Reshaping a minibinder against an acetyltransferase

The site on this acetyltransferase posed a mixed chemical problem. A helix offered small alanines beside a charged glutamate, loops carried both acidic and basic side chains, and strands presented aromatic rings along with further carboxylates. A binder had to cover the nonpolar surfaces while leaving the charged groups either a partner or access to water.

Target sequence: MPELLTPRLRCSPLQLDDWSFFLSLQQDPQVMLYVADPRPQAAIREAFDSRLPPWTPGDEHWLCLVVRDRLTHTPLGLTGYQHHQRDIAEVGFLFAPAAQGRGYGYESLRALCDYAFTTGGVRRLTASVTAGNEASKQLLLKAGFRLEGELRENYWLNGRWHNDWLFGRLRGESDAP

Starting minibinder, 63 residues: LERVFELVKEYLERRGFEVKRIATEEDENYATLYFSAKKGTKILLMKLKYDKEEGEVRLQIER

Modelled complex:
Amino acid sequence: MPELLTPRLRCSPLQLDDWSFFLSLQQDPQVMLYVADPRPQAAIREAFDSRLPPWTPGDEHWLCLVVRDRLTHTPLGLTGYQHHQRDIAEVGFLFAPAAQGRGYGYESLRALCDYAFTTGGVRRLTASVTAGNEASKQLLLKAGFRLEGELRENYWLNGRWHNDWLFGRLRGESDAP
Amino acid sequence: LERVFELVKEYLERRGFEVKRIATEEDENYATLYFSAKKGTKILLMKLKYDKEEGEVRLQIER
Repeated sequence: MPELLTPRLRCSPLQLDDWSFFLSLQQDPQVMLYVADPRPQAAIREAFDSRLPPWTPGDEHWLCLVVRDRLTHTPLGLTGYQHHQRDIAEVGFLFAPAAQGRGYGYESLRALCDYAFTTGGVRRLTASVTAGNEASKQLLLKAGFRLEGELRENYWLNGRWHNDWLFGRLRGESDAP
Repeated sequence: LERVFELVKEYLERRGFEVKRIATEEDENYATLYFSAKKGTKILLMKLKYDKEEGEVRLQIER
């Protein structure tokens, strides 16, 4: 199981004790604005359970890491990826409102990508972002992802169809500039 | 809603998935059924949402 260390962060696998933090993010309308409509707690629990260890590179359920402040141990967010076919994996991340705008998303995503491309055996990382989510778009661009397309009316959210922005990054590409 | 779920379940089971009902919700305008499908390490989290006014059922894989 991966544990990722950065200057400010410790990212470690989701554990049973992380349920209340996981639930708090999923039930926060600010956090979920571009992600998903509200879900019953039983559905959130199923998502949580599916992300628990064990996990090994190549497993097709989500690798989910809790992003914590390295000094205070405060949970800040979640980051991870899901393996798809042909060593392509999709990244995802959620951060508590108080943790947003502090560079934690970039710091953790950079470490996750490095792990995925090396130990994880991933050849290509993707991300899908609801159009209008500028914060996630800028985060992905900073992390070396390229905007590869826009799927029109691809995702039903908050009572209407939304476009999706599609991003990709290949193993060997830098996360600069 | 139940009839659509049984069709989706049958389709997934023929492809080797084990299907599990998770929860249902209903209000004045909608009825929603949440379920999962598992095959090996692959887990899909999905919902069927019935729009009572439009008479339509929408299937979506959760993000």

All structures and binding effects described here came from computation, not experiment. Each candidate was built on, and compared with, the best design so far, called the template. Changes always refer to binder residues.

1. The change I22→V shortened a side chain on the binder's first strand that lay against target helix residues A42, A43 and E46. It was predicted to strengthen binding, and the candidate became the template. Valine touched the same residues, so the contacts alone did not explain the gain, though the smaller branched group may have fitted the helix more comfortably.

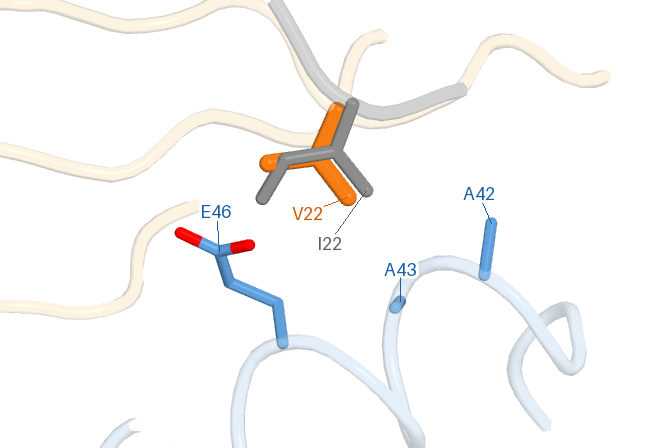
I22→V beside target A42, A43 and E46, with the old side chain in gray, the new one in orange and target residues in blue. Only one of the repeated predictions is pictured each time, with dashes for its possible hydrogen bonds; a bond that most other predictions lack is treated as absent in the text.

2. On the third strand, L45→H replaced a leucine that rested on target A47. The score was essentially unchanged, and the template kept leucine. Histidine still met A47, while also touching target E46 and hydrogen bonding to S50. The new bond may only have repaid the cost of taking a polar ring out of water.

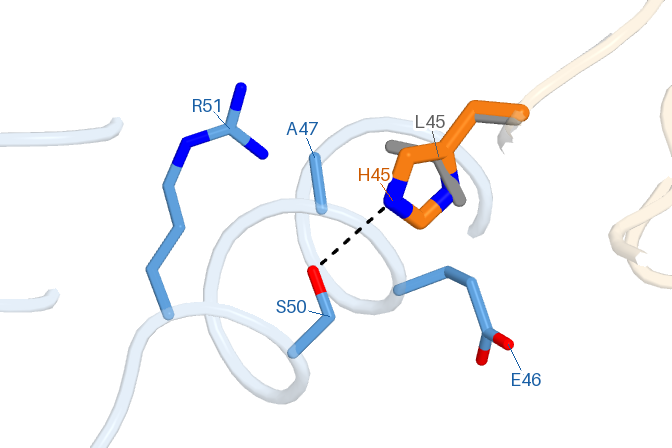
L45→H with target E46, A47, S50 and R51.

3. This candidate combined V22→Y and Q60→L. The valine had contacted target A42, A43 and E46, while the fourth-strand glutamine had leaned on target Y155 and hydrogen bonded to the W156 backbone. The pair was computed to be strongly unfavorable and was dropped. L60 found no lasting contact, Y22 lost A42, and target E46 lost its salt bridge with binder K20 and hydrogen bond with binder S36. Crowding at the helix and removal of the glutamine amide could both have contributed.

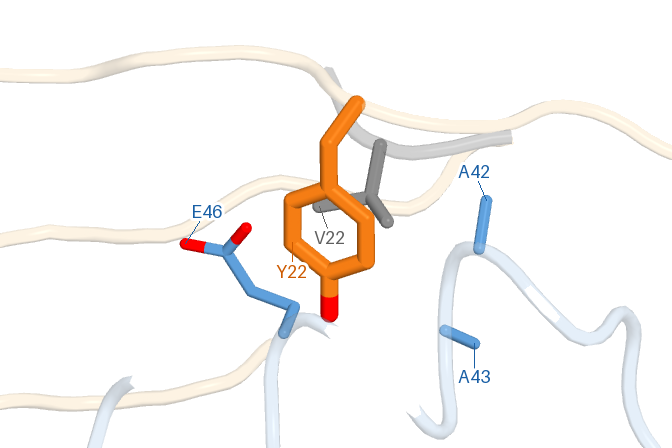
V22→Y with target A42, A43 and E46.

4. V22→N altered the same helix-facing valine, while R63→W replaced the terminal arginine, which had touched target Y155, hydrogen bonded to T130 and formed a salt bridge with D164. Together they were predicted to weaken binding, so the template stood. N22 reached only target E46. W63 settled against target V35, W62 and L94, with its backbone bonding to R39. These new contacts apparently did not offset the losses at the two positions.

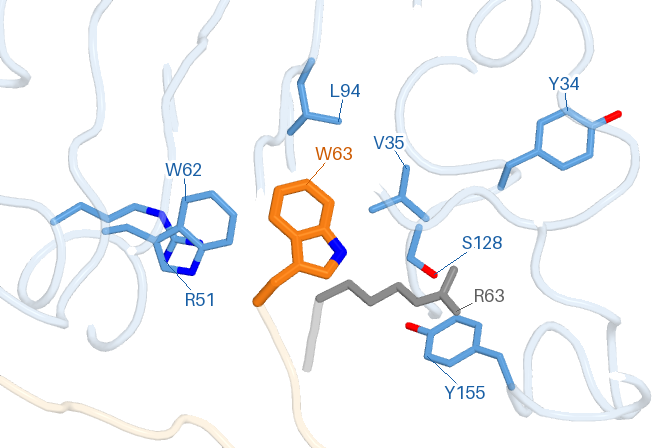
R63→W among target residues including V35, W62, L94 and Y155.

5. Y34→D and K42→N were made together. Binder Y34, on the second strand, had covered target R39, P40 and A43, and binder K42, on the third, had lain against target E60. The candidate was far inferior by the score and was set aside. D34 lost R39, N42 only grazed target E60 and Q82, and binder T41 and I43 lost their packing against target D59 and H61, respectively. Reduced coverage of either target loop might have been responsible.

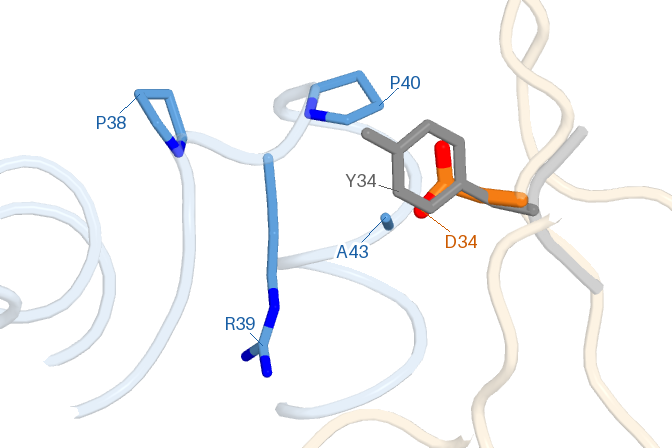
Binder Y34→D with target P38, R39, P40 and A43.

6. K20→N changed a first-strand lysine that formed a salt bridge with target E46, and R63→K changed the arginine that met target T130, Y155 and D164. A large destabilization of the complex was predicted, and neither was kept. N20 made no persistent contact, although binder K38 took up a salt bridge with E46. K63 retained only Y155, suggesting that lysine could not copy arginine's reach and hydrogen-bond geometry, but its share of the penalty was not isolated.

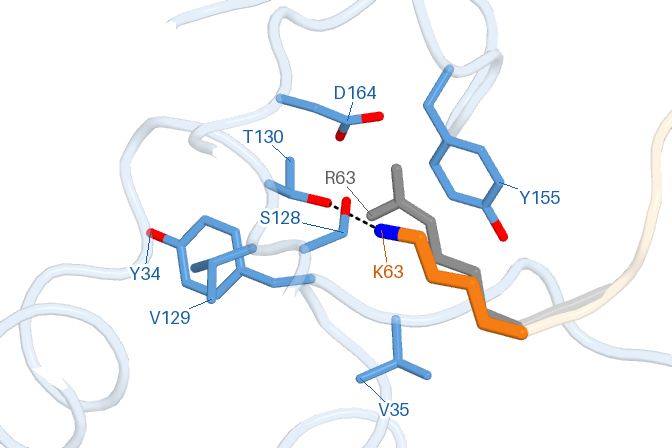
R63→K among target residues including T130, Y155 and D164.

7. In a binder loop, T41→N replaced a threonine that touched target D59, hydrogen bonded to the E60 backbone and paired backbone to backbone with H61. This change was computed to be unfavorable, and threonine stayed. Asparagine bonded to D59 and still engaged H61, but the E60 bond disappeared and binder I43 came away from H61. Threonine's compact, branched shape probably held this loop in a better arrangement.

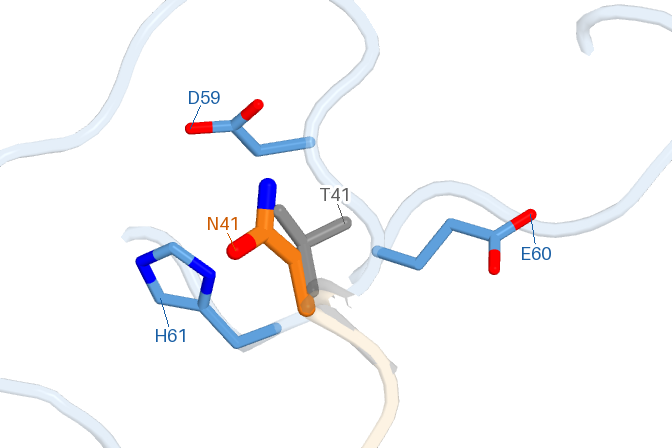
T41→N with target D59, E60 and H61.

8. R58→A trimmed a fourth-strand arginine that lay across target W156 and W161. Binding was predicted to weaken, leaving the template as it was. Alanine maintained no contact with the target, most likely because a methyl group was too short to cover the tryptophan rings.

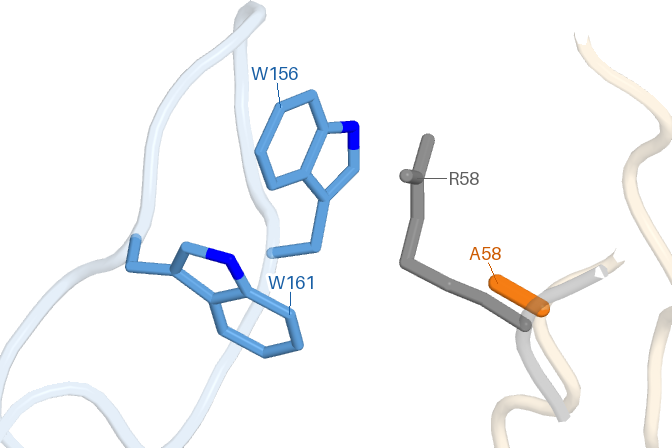
R58→A with target W156 and W161.

9. S36→H replaced a second-strand serine hydrogen bonded to target E46, and T41→Q replaced the threonine that engaged target D59, E60 and H61. By the score this candidate was greatly inferior, and it was discarded. H36 still bonded to E46, but binder K20 lost its salt bridge there. Q41 held only D59, and binder I43 again left H61. The larger side chains may each have disturbed their neighbors.

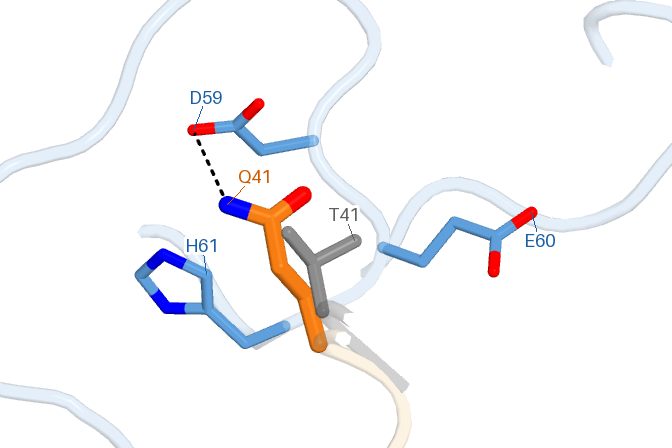
T41→Q with target D59, E60 and H61.

10. L45→E was paired with R63→V, changing the leucine on target A47 and the arginine at target T130, Y155 and D164. The combination was predicted to destabilize the complex severely and was not retained. E45 kept A47, adding a hydrogen bond to target S50 and a salt bridge with R51, whereas V63 touched only target V35. Losing the arginine's polar network and partly burying a carboxylate were both plausible costs.

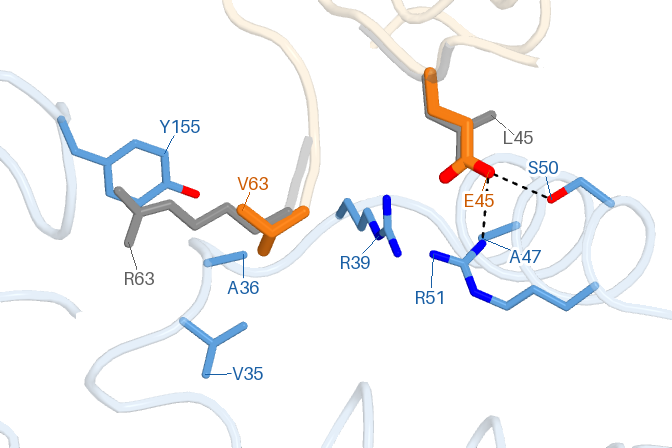
R63→V and L45→E among target residues including V35, A47, S50, R51 and Y155.

11. On the fourth strand, I61→L exchanged an isoleucine that only brushed target Y155 for its isomer. The computed effect was about neutral, so the template did not change. Leucine was just as marginal a neighbor of Y155, and moving a methyl branch presumably offered the target nothing new.

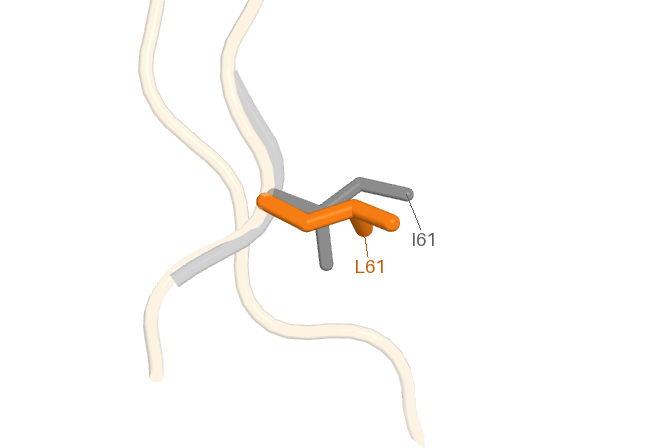
I61→L, with no target residue near enough to be drawn.

12. L45→D put a short acidic side chain in place of the leucine on target A47. The result was inferior by the score, and leucine remained. Aspartate kept A47 and formed a salt bridge with target R51, but sat near the negative charge of target E46. Binder I43 gained a backbone hydrogen bond to target Q82, while binder E62 lost its salt bridge with target R39. Since histidine had been tolerated here, negative charge seemed a likelier problem than polarity itself.

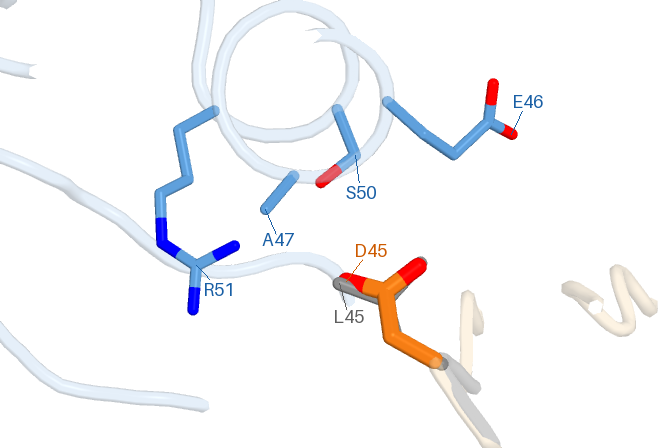
L45→D with target E46, A47, S50 and R51.

13. V22→I restored the original residue facing target A42, A43 and E46, and T41→N again replaced the threonine beside target D59, E60 and H61. Weaker binding was predicted, and the template was retained. I22 kept the helix contacts, and N41 bonded to D59 and the E60 backbone but lost backbone pairing with H61. Binder K20 and I43 also lost packing against E46 and H61, respectively. The outcome agreed with the earlier single changes at both positions.

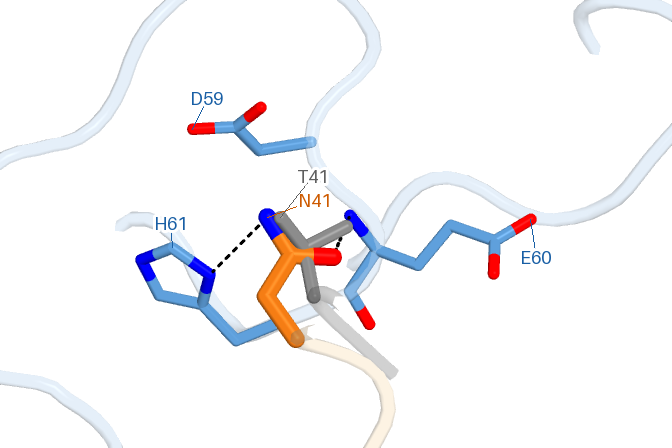
T41→N beside target D59, E60 and H61.

14. K20→E reversed the charge of the lysine paired with target E46, while Y34→V shrank the side chain covering target R39, P40 and A43. The changes were computed to be highly unfavorable and were left behind. The complex could not be modelled reliably, so no new contacts could be assigned. Repulsion from E46 and loss of aromatic coverage were possible causes only.

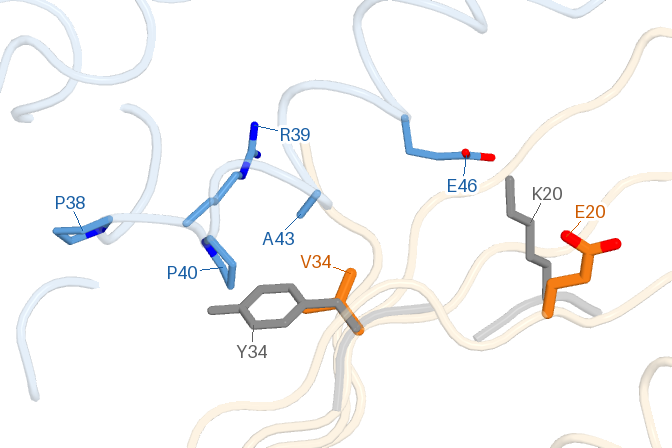
Binder Y34→V and K20→E with target P38, R39, P40, A43 and E46.

15. I61→R placed a long, positive side chain where isoleucine had scarcely reached target Y155. It was predicted to stabilize the complex and entered the template. R61 formed a salt bridge with target E90, and its backbone hydrogen bonded to Y155. Binder K49 also gained a salt bridge with target D37, and binder Q60 a hydrogen bond to Y155. Arginine's length and charge probably recruited a carboxylate that neither isoleucine nor leucine could use.

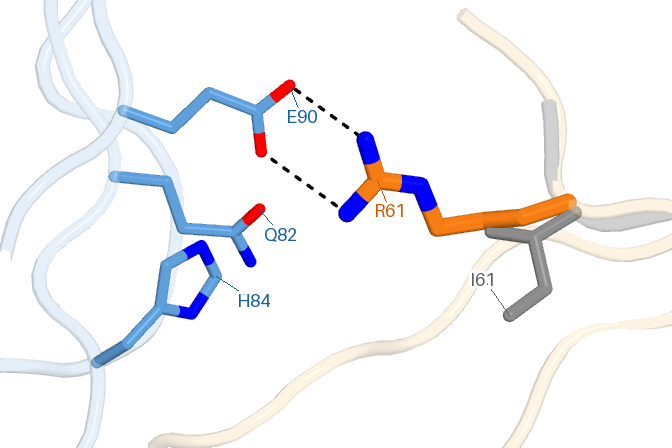
I61→R with target Q82, H84 and E90.

16. K47→H changed a third-strand lysine in glancing contact with target D37, and R58→I changed the arginine on target W156 and W161. This candidate was superior by the score, and both changes were kept. H47 only skimmed target Y155, while I58 contacted both tryptophans. Binder K49 now touched target W156 and binder R63 touched target V35, although binder Q60 lost its hydrogen bond to Y155. Alongside the alanine result, this suggested that position 58 needed nonpolar surface more than charge, though neither change could be credited alone.

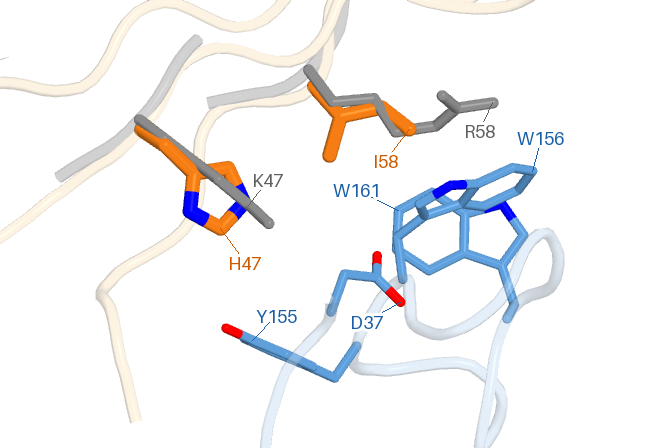
R58→I and K47→H with target D37, Y155, W156 and W161.

The best design overall was candidate 16, carrying I22→V, K47→H, R58→I and I61→R. It was far superior to the starting design by the score, and its interface was predicted with confidence.

Final sequence: LERVFELVKEYLERRGFEVKRVATEEDENYATLYFSAKKGTKILLMHLKYDKEEGEVILQRER

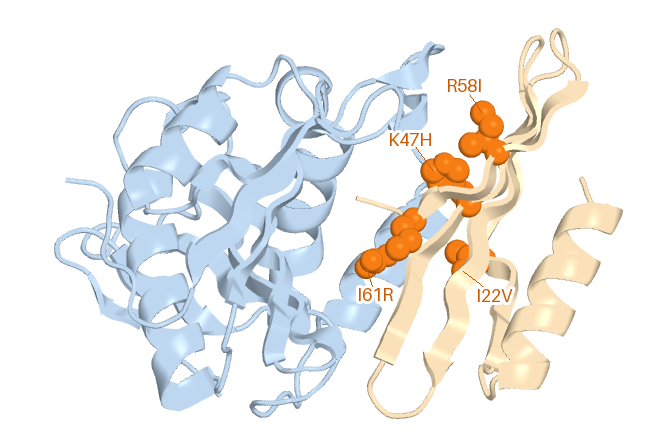
The whole final complex, with the target in pale blue, the binder in pale orange and side chains that differ from the start as orange spheres.

Along the target helix, the predictions favored a compact valine at binder position 22, with binder K20 and S36 partnering target E46, and an uncharged residue at 45 over target A47. At the target loops, they favored keeping binder Y34 over R39 and P40, and binder T41 beside D59, E60 and H61. Toward the target strands, they favored nonpolar bulk at binder position 58 against W156 and W161, glutamine at 60 for the W156 backbone, arginine at 61 for E90, and arginine at 63 for T130 and D164. Support for positions 20, 34, 36, 60 and 63 was less direct, because they were changed only in pairs. The predictions argued against acids at 45, alanine at 58, amides at 41, and new contacts gained at the expense of an existing polar network.